# A minibinder against a Sphingomonas Uma2 family endonuclease

The target was a Uma2 family endonuclease from Sphingomonas, possibly a single domain of the protein. Its binding site consisted mostly of loops, with short stretches of helix and strand. Everything said here about binding, structures and outcomes alike, was computed rather than measured.

Target sequence: MSPQHRPQGYLKDELAYRLRRKLKDRETPLHVATEQSVAILPHSEPQPDIILTTEPRGAGAIPVDSVALVVEVSASTLRFDLEDKARMYAAAGVPEYWVADVNARIIHRLWTPKGETYAERREGAFGEPIAAAAISGLAVETAGL

Starting binder, 63 residues: NFRFRSPEGERLWREAMRLLRRLLRKVKDPGERAVLIREVKRNRGNPERALEIAQTTLERMSQ

A model of the two together, with the target as the first chain:
Amino acid sequence: MSPQHRPQGYLKDELAYRLRRKLKDRETPLHVATEQSVAILPHSEPQPDIILTTEPRGAGAIPVDSVALVVEVSASTLRFDLEDKARMYAAAGVPEYWVADVNARIIHRLWTPKGETYAERREGAFGEPIAAAAISGLAVETAGL
Amino acid sequence: NFRFRSPEGERLWREAMRLLRRLLRKVKDPGERAVLIREVKRNRGNPERALEIAQTTLERMSQ
Repeated sequence: MSPQHRPQGYLKDELAYRLRRKLKDRETPLHVATEQSVAILPHSEPQPDIILTTEPRGAGAIPVDSVALVVEVSASTLRFDLEDKARMYAAAGVPEYWVADVNARIIHRLWTPKGETYAERREGAFGEPIAAAAISGLAVETAGL
Repeated sequence: NFRFRSPEGERLWREAMRLLRRLLRKVKDPGERAVLIREVKRNRGNPERALEIAQTTLERMSQ
């Protein structure tokens, strides 16, 4: 049994749960989808770990216009998640993008998409509350992760 | 708006906009409002879909 994949799976499961809990206490059109595809035209269909979306549950990929936040949990793919994927999500207009770095225990938050880049970026350490910038009042506790 | 100008499509669109206004009375966060508006309005060419999104969102938020 590889110990490396267990921390990634635990982090993904727990972050999704904590985000769901925070959304439940709020009058919000958003809900959490996990490991579902996002349709980014013309031909990209990534499957991010966690998505906050207004899209009703149903068949087919989630339209990117319904997405408020994408979270990727990263262990061995950090550079790709912070470079190529960040470029893709920014170009698609995803308002905010998080990369949770399992090894460094840092969450990179990127927001304010402009072309192929995010104009704003902040790092937060595990153990601290991590606030969404594009959705005010939405913060997730990371203690115990 | 001129690409899908049938009486049925116009009626469905107006209903979708009516429901969107009801949603926006409940949703106060600027970011959440922006995403919801964007998704509904991007379906102007498919008013049945715009209506479905607004209806389902209202039902979900009502519990």

In the starting model, the binder's second helix reached from the target loop containing Arg26 and Pro29 to the patch around target Asp65 and Ser66. Its third helix lay against target Pro29, His31, Glu55 and Pro56, while a binder loop met target Ile135 and Ser136. Each mutant was compared with its parent, the best design up to that point. All mutations were in the binder.

## Val27Trp

Val27Trp came out behind in the prediction. The binder's loop valine had rested against target Pro29, and with tryptophan no reliable pose emerged. The indole was probably too bulky for that space, and valine was retained.

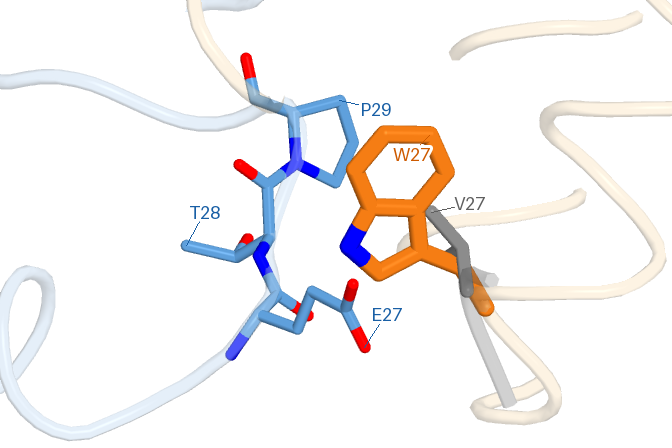
Val27Trp near target Glu27, Thr28 and Pro29, with the old side chain gray, the new one orange and target residues blue. Each close-up shows one of several predicted models, with close polar atoms joined by dashes; the text follows the consensus of the predictions, so the two can differ.

## Asp29Met and Arg38His

The predicted effect of Asp29Met with Arg38His was negative, and both were dropped. Binder Asp29 had formed a salt bridge with target Arg26 and hydrogen bonds with Ser136, while binder Arg38 had bonded to the backbone of target Asp65 and Val67. The mutant could not be placed with confidence. Methionine lacks the carboxylate and histidine lacks arginine's reach, so either could have been responsible.

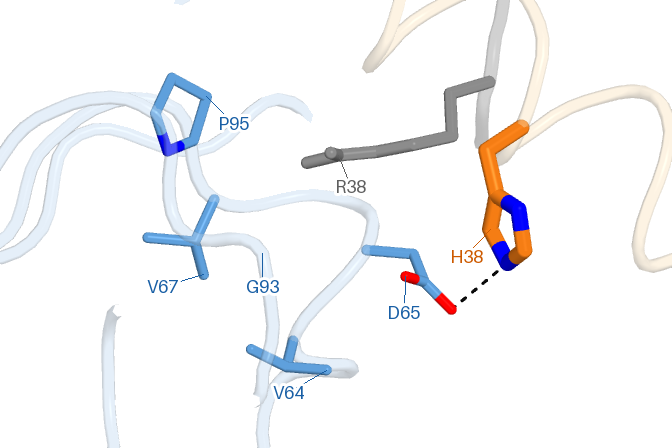
Arg38His beside target Asp65, Val67 and Gly93.

## Glu39Gln and Thr57Ile

Glu39Gln with Thr57Ile gave a better predicted binder, which became the parent. In the second helix, Glu39 had hydrogen-bonded to target Thr54 but lay close to the like charge of target Glu55. Neutral glutamine bonded to both. In the third helix, isoleucine kept threonine's contact with target Pro29 and also reached Thr54. Binder Arg38 gained a salt bridge with target Asp65. Relief of repulsion and fuller packing were both plausible causes, but were not separated.

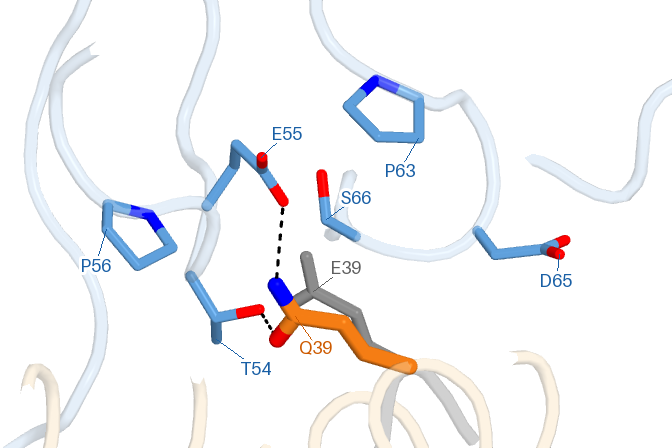
Glu39Gln among target Thr54, Glu55 and Ser66.

## Gly31Phe

Gly31Phe was a poorer predicted binder and was discarded. The glycine, in the second helix, had only grazed target Ala134. A phenyl ring might have extended that contact, but the mutant's placement was uncertain, suggesting that there was too little room for it.

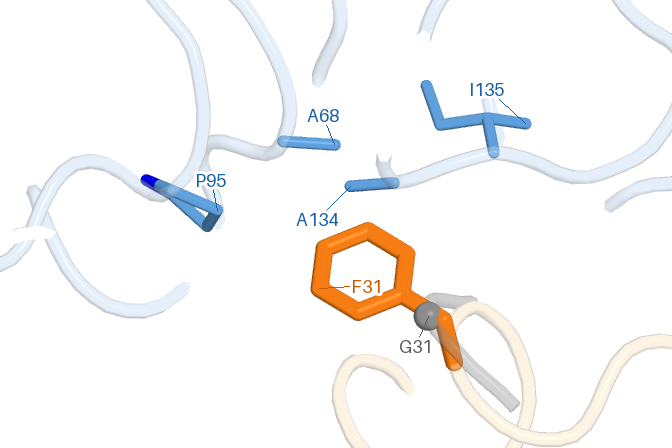
Gly31Phe near target Ala68, Pro95, Ala134 and Ile135.

## Glu32Asp

Glu32Asp fell far behind its parent in the prediction. From the second helix, Glu32 had made a salt bridge with target Arg26 and a hydrogen bond with Thr28, while lying against Pro29, Leu30 and Ile135. Aspartate yielded no dependable complex. It has the same charge but is one methylene shorter, so reach appeared to matter. Glutamate stayed.

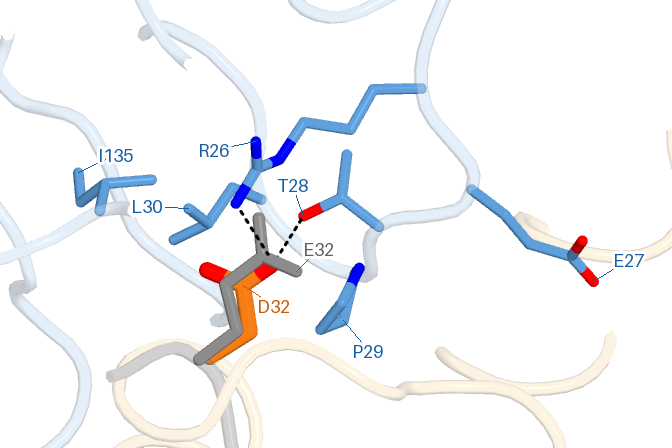
Glu32Asp with target Arg26, Thr28, Pro29, Leu30 and Ile135.

## Arg5Lys

The predicted effect of Arg5Lys was positive, and it was carried forward. The exchange preserved a positive charge in a loop near the binder's amino terminus. Neither residue made steady contact with the target, so the contacts did not explain the gain.

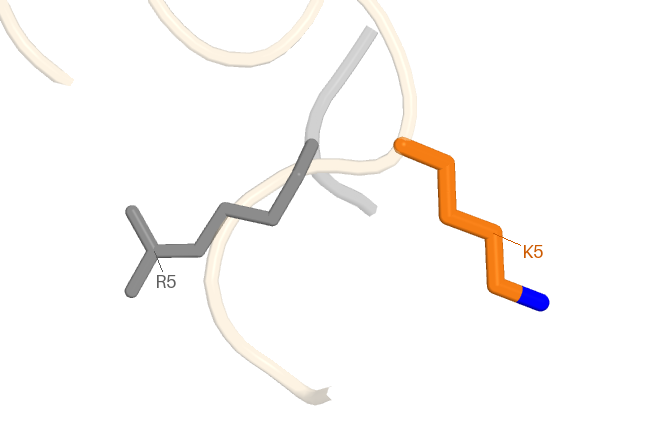
Arg5Lys, with no target residue close enough to be drawn.

## Arg38Glu and Arg42Tyr

Arg38Glu with Arg42Tyr came out behind in the prediction and was not kept. Both arginines, a turn apart on the second helix, had formed salt bridges with target Asp65, and Arg38 had also bonded to the backbone of target Asp65, Val67 and Gly93. Glu38 lost those bonds and put a negative charge beside the aspartate. Tyr42 lay against target Pro63 and Asp65, and binder Val35 reached target Val67, but this packing apparently could not repay the lost polar interactions.

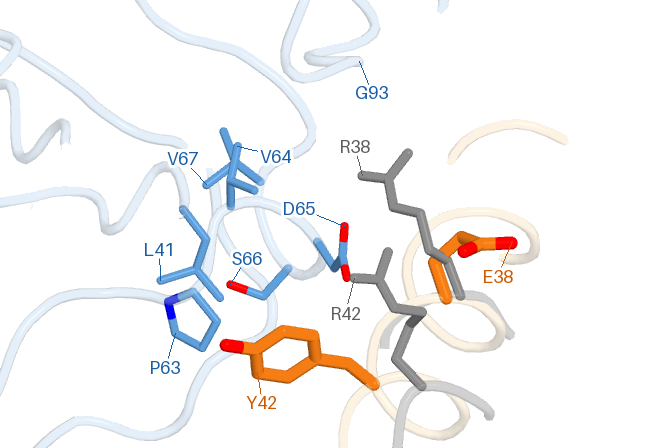
Arg38Glu and Arg42Tyr facing target Pro63, Asp65, Val67 and Gly93.

## Met61Tyr

Met61Tyr was about level with its parent in the prediction, so methionine remained. Near the end of the third helix, either side chain covered target Glu27, Thr28 and Pro29. Binder Lys26 lost its packing and salt bridge with target Glu27, without evident net cost. This edge of the interface seemed able to accommodate a ring.

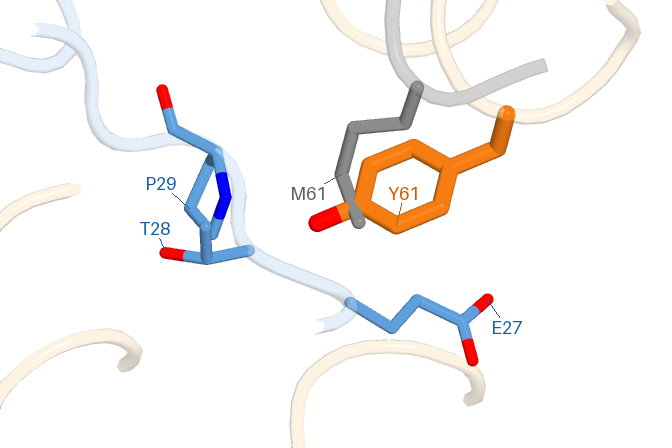
Met61Tyr alongside target Glu27, Thr28 and Pro29.

## Glu32Tyr

Glu32Tyr made a far poorer predicted binder and was rejected. No trustworthy pose was found once a large, neutral ring replaced the carboxylate that had engaged target Arg26 and Thr28. Together with the aspartate result, this suggested that the position needed an acidic group held at glutamate's distance from the helix.

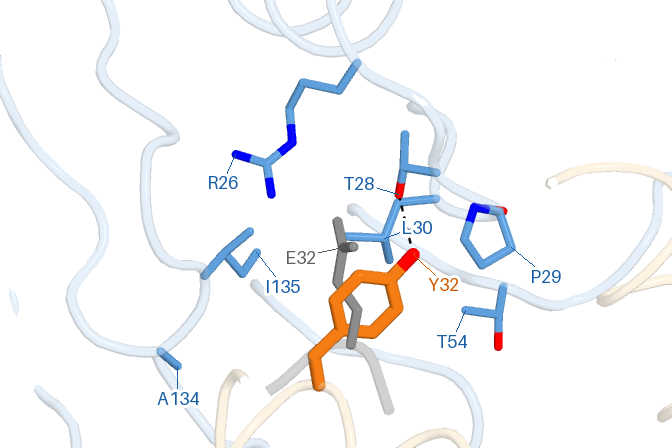
Glu32Tyr among target Arg26, Thr28, Leu30 and Ile135.

## Arg38Lys and Ile57Lys

Combining Arg38Lys with Ile57Lys had a strongly negative predicted effect, and the parent stood. The mutant had no well-defined pose. At position 38, lysine kept the charge but lacked the guanidinium that had bonded to the target backbone. At position 57, it introduced a charge where isoleucine had packed against target Pro29 and Thr54. Either change, or both, could have caused the loss.

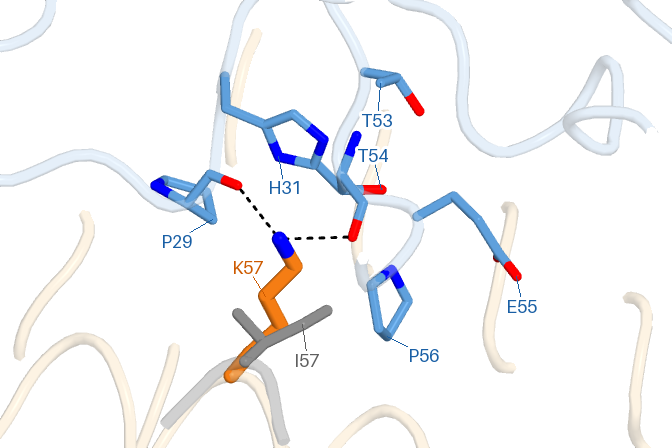
Ile57Lys near target Pro29, His31, Thr54 and Pro56.

## Leu36Phe

With Leu36Phe, the binder came out behind in the prediction. Leucine, in the second helix, had touched both target Pro29 and Thr54, whereas phenylalanine touched only Thr54. Added packing of binder Glu32 on target Thr28 and binder Arg60 on target Hisly31 did not compensate. The branched leucine probably fitted against the proline better than a flat ring, and it was kept.

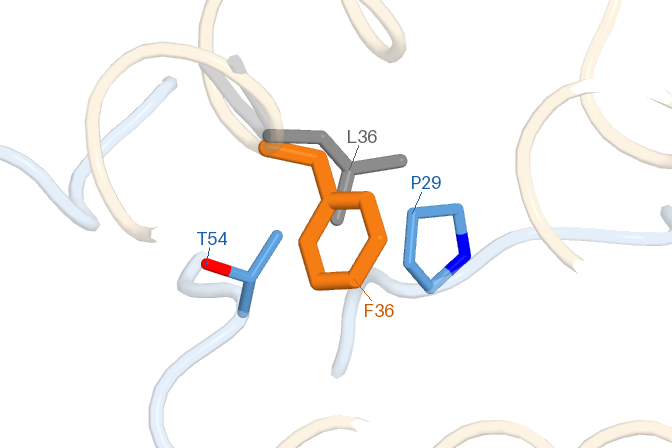
Leu36Phe beside target Pro29 and Thr54.

## Asn1Gln and Arg33Gln

Asn1Gln with Arg33Gln came out ahead in the prediction and became the parent. One mutation lengthened the amide side chain at the amino terminus, and the other removed a positive charge from the second helix. Neither position held a steady target contact before or after, and binder Lys26 stopped packing against target Glu27. The contacts offered no reason for the improvement.

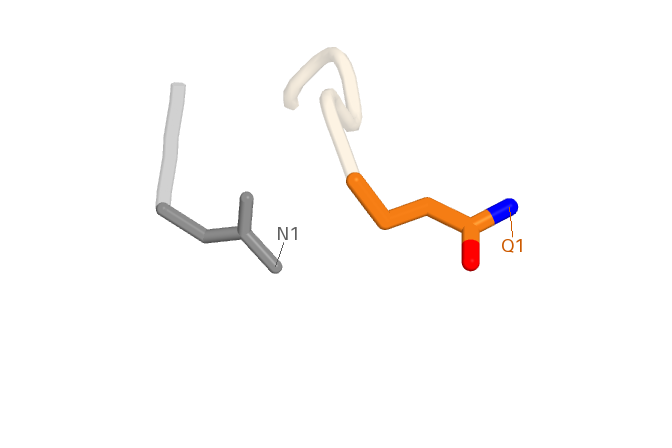
Asn1Gln, with the old binder laid onto the new pose and no target residue near enough to draw.

## Gln39Leu and Asn43Gln

The mutant carrying Gln39Leu and Asn43Gln was a much poorer predicted binder and was set aside. Its position on the target was unresolved. Leucine could not replace the hydrogen bonds from binder Gln39 to target Thr54 and Glu55, whereas binder Asn43, a turn further along, had no lasting contact to lose. Position 39 was thus the likelier cause, though it was not isolated.

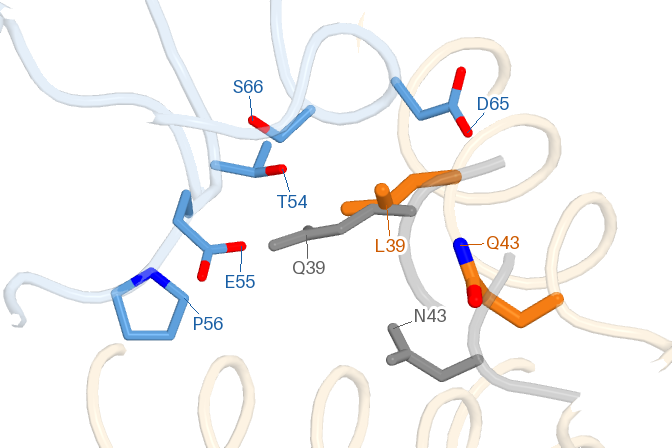
Gln39Leu and Asn43Gln with target Thr54, Glu55, Asp65 and Ser66.

## Thr56Ala

Thr56Ala left predicted binding essentially unchanged and was not adopted from this mutant. Alanine met target Pro56 from the third helix just as threonine had, suggesting that a methyl group sufficed and the hydroxyl added little.

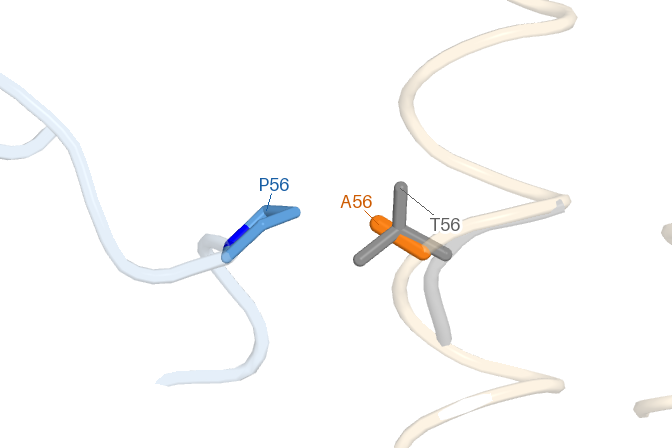
Thr56Ala next to target Pro56.

## Glu32Asp and Leu36Tyr

Glu32Asp with Leu36Tyr came out far behind in the prediction, and neither was kept. No convincing complex formed. The mutations shortened the acid that had reached target Arg26 and Thr28, and placed a polar ring where leucine had met target Pro29 and Thr54. Glu32Asp alone had already produced a large loss, so the tyrosine's share could not be judged.

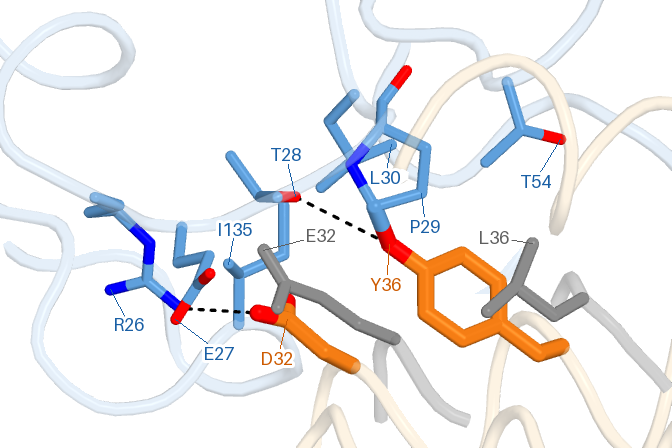
Glu32Asp and Leu36Tyr near target Arg26, Thr28, Pro29 and Thr54.

## Gln39His

Gln39His had a positive predicted effect and entered the parent. Histidine preserved the hydrogen bonds to target Thr54 and Glu55 and the packing against Thr54 and Ser66, and it also packed against Glu55. Binder Arg38 recovered its salt bridge with target Asp65, which had come and gone between models, while binder Leu36 lost contact with target Thr54. The imidazole seemed to offer similar polar chemistry on a broader surface.

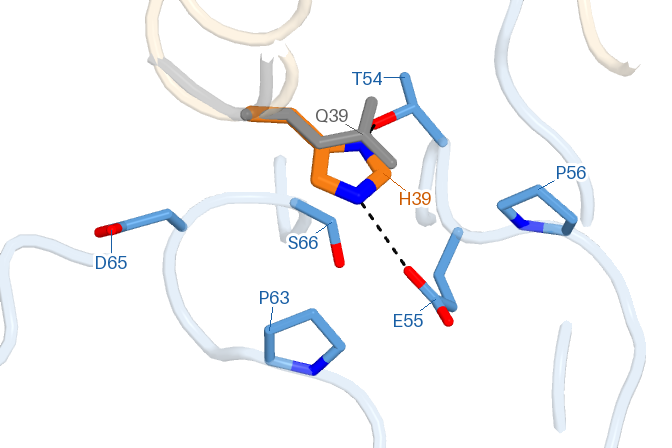
Gln39His among target Thr54, Glu55, Pro56 and Ser66.

## Asp29Ser and His39Leu

The predicted effect of Asp29Ser with His39Leu was strongly negative, and the pair was discarded. The mutant could not be docked reliably. Binder Asp29 had lain against target Ile135 and bonded to the side chain and backbone of Ser136, which the shorter serine might not have reached. Leucine again removed the hydrogen bonds to target Thr54 and Glu55, and again a second mutation prevented firm attribution.

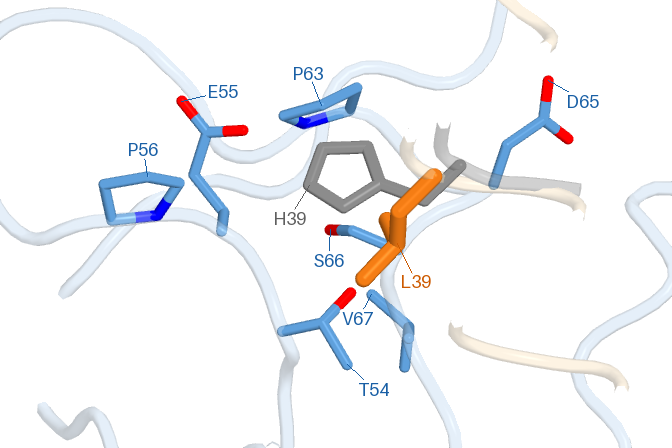
His39Leu near target Thr54, Glu55 and Ser66, with the mutant laid onto the parent's pose.

## Glu48Ala

Glu48Ala was roughly neutral in the prediction, and glutamate remained. Neither side chain at this third-helix position engaged the target steadily, consistent with a charge that contributed little to recognition.

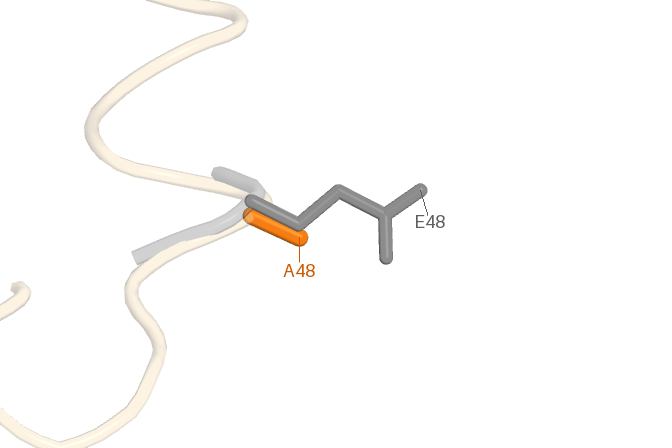
Glu48Ala, with no target residue within drawing distance.

## Ala54Val and Thr56Ala

Ala54Val with Thr56Ala produced a better predicted binder, and both were kept. In the third helix, position 54 had no steady target contact as either residue, and Ala56 maintained the packing on target Pro56. Binder Arg60 gained a hydrogen bond to the backbone of target Leu30. Binder Lys26 lost its salt bridge with target Glu27, and binder Met61 left target Pro29. Because Thr56Ala had been neutral in an earlier parent, the valine or the combination may have helped by adjusting how the helix sat.

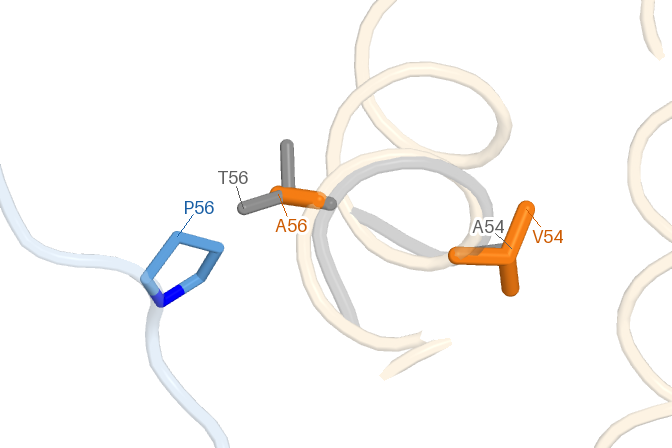
Thr56Ala and Ala54Val with target Pro56.

## The resulting design

That mutant was the best design overall and a far better predicted binder than the starting sequence, with a confidently modelled interface. It carried Asn1Gln, Arg5Lys, Arg33Gln, Glu39His, Ala54Val, Thr56Ala and Thr57Ile.

Final binder: QFRFKSPEGERLWREAMRLLRRLLRKVKDPGEQAVLIRHVKRNRGNPERALEIVQAILERMSQ

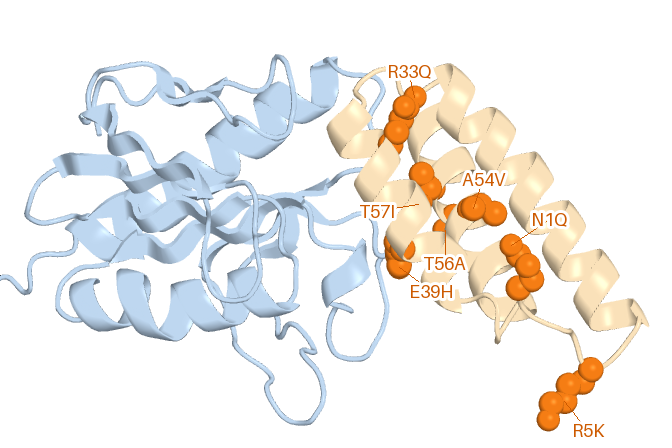
The final complex, with the target pale blue, the binder pale orange and side chains that differ from the start as orange spheres.

## What the predictions favored

The predictions favored precisely placed polar groups along the binder's second helix. The clearest was Glu32, long enough to engage target Arg26 and Thr28. Binder position 39 did best with a hydrogen-bonding partner for target Thr54 and Glu55, histidine ahead of glutamine. Binder Arg38 and Arg42 complemented target Asp65, and binder Asp29 bonded to target Ser136, although these residues were changed only in double mutants.

Around these groups, the models favored aliphatic packing, with binder Val27, Leu36 and Ile57 against target Pro29. Alanine at binder position 56 was enough for target Pro56, and position 61 accepted methionine or tyrosine. Some gains arose away from the interface and supplied no rule about contacts.

The predictions disfavored aspartate or tyrosine at binder position 32 and large aromatic rings at 27, 31 and 36. Less directly, the double mutants argued against leucine at 39, lysine at 57, and any acidic side chain facing target Glu55 or Asp65.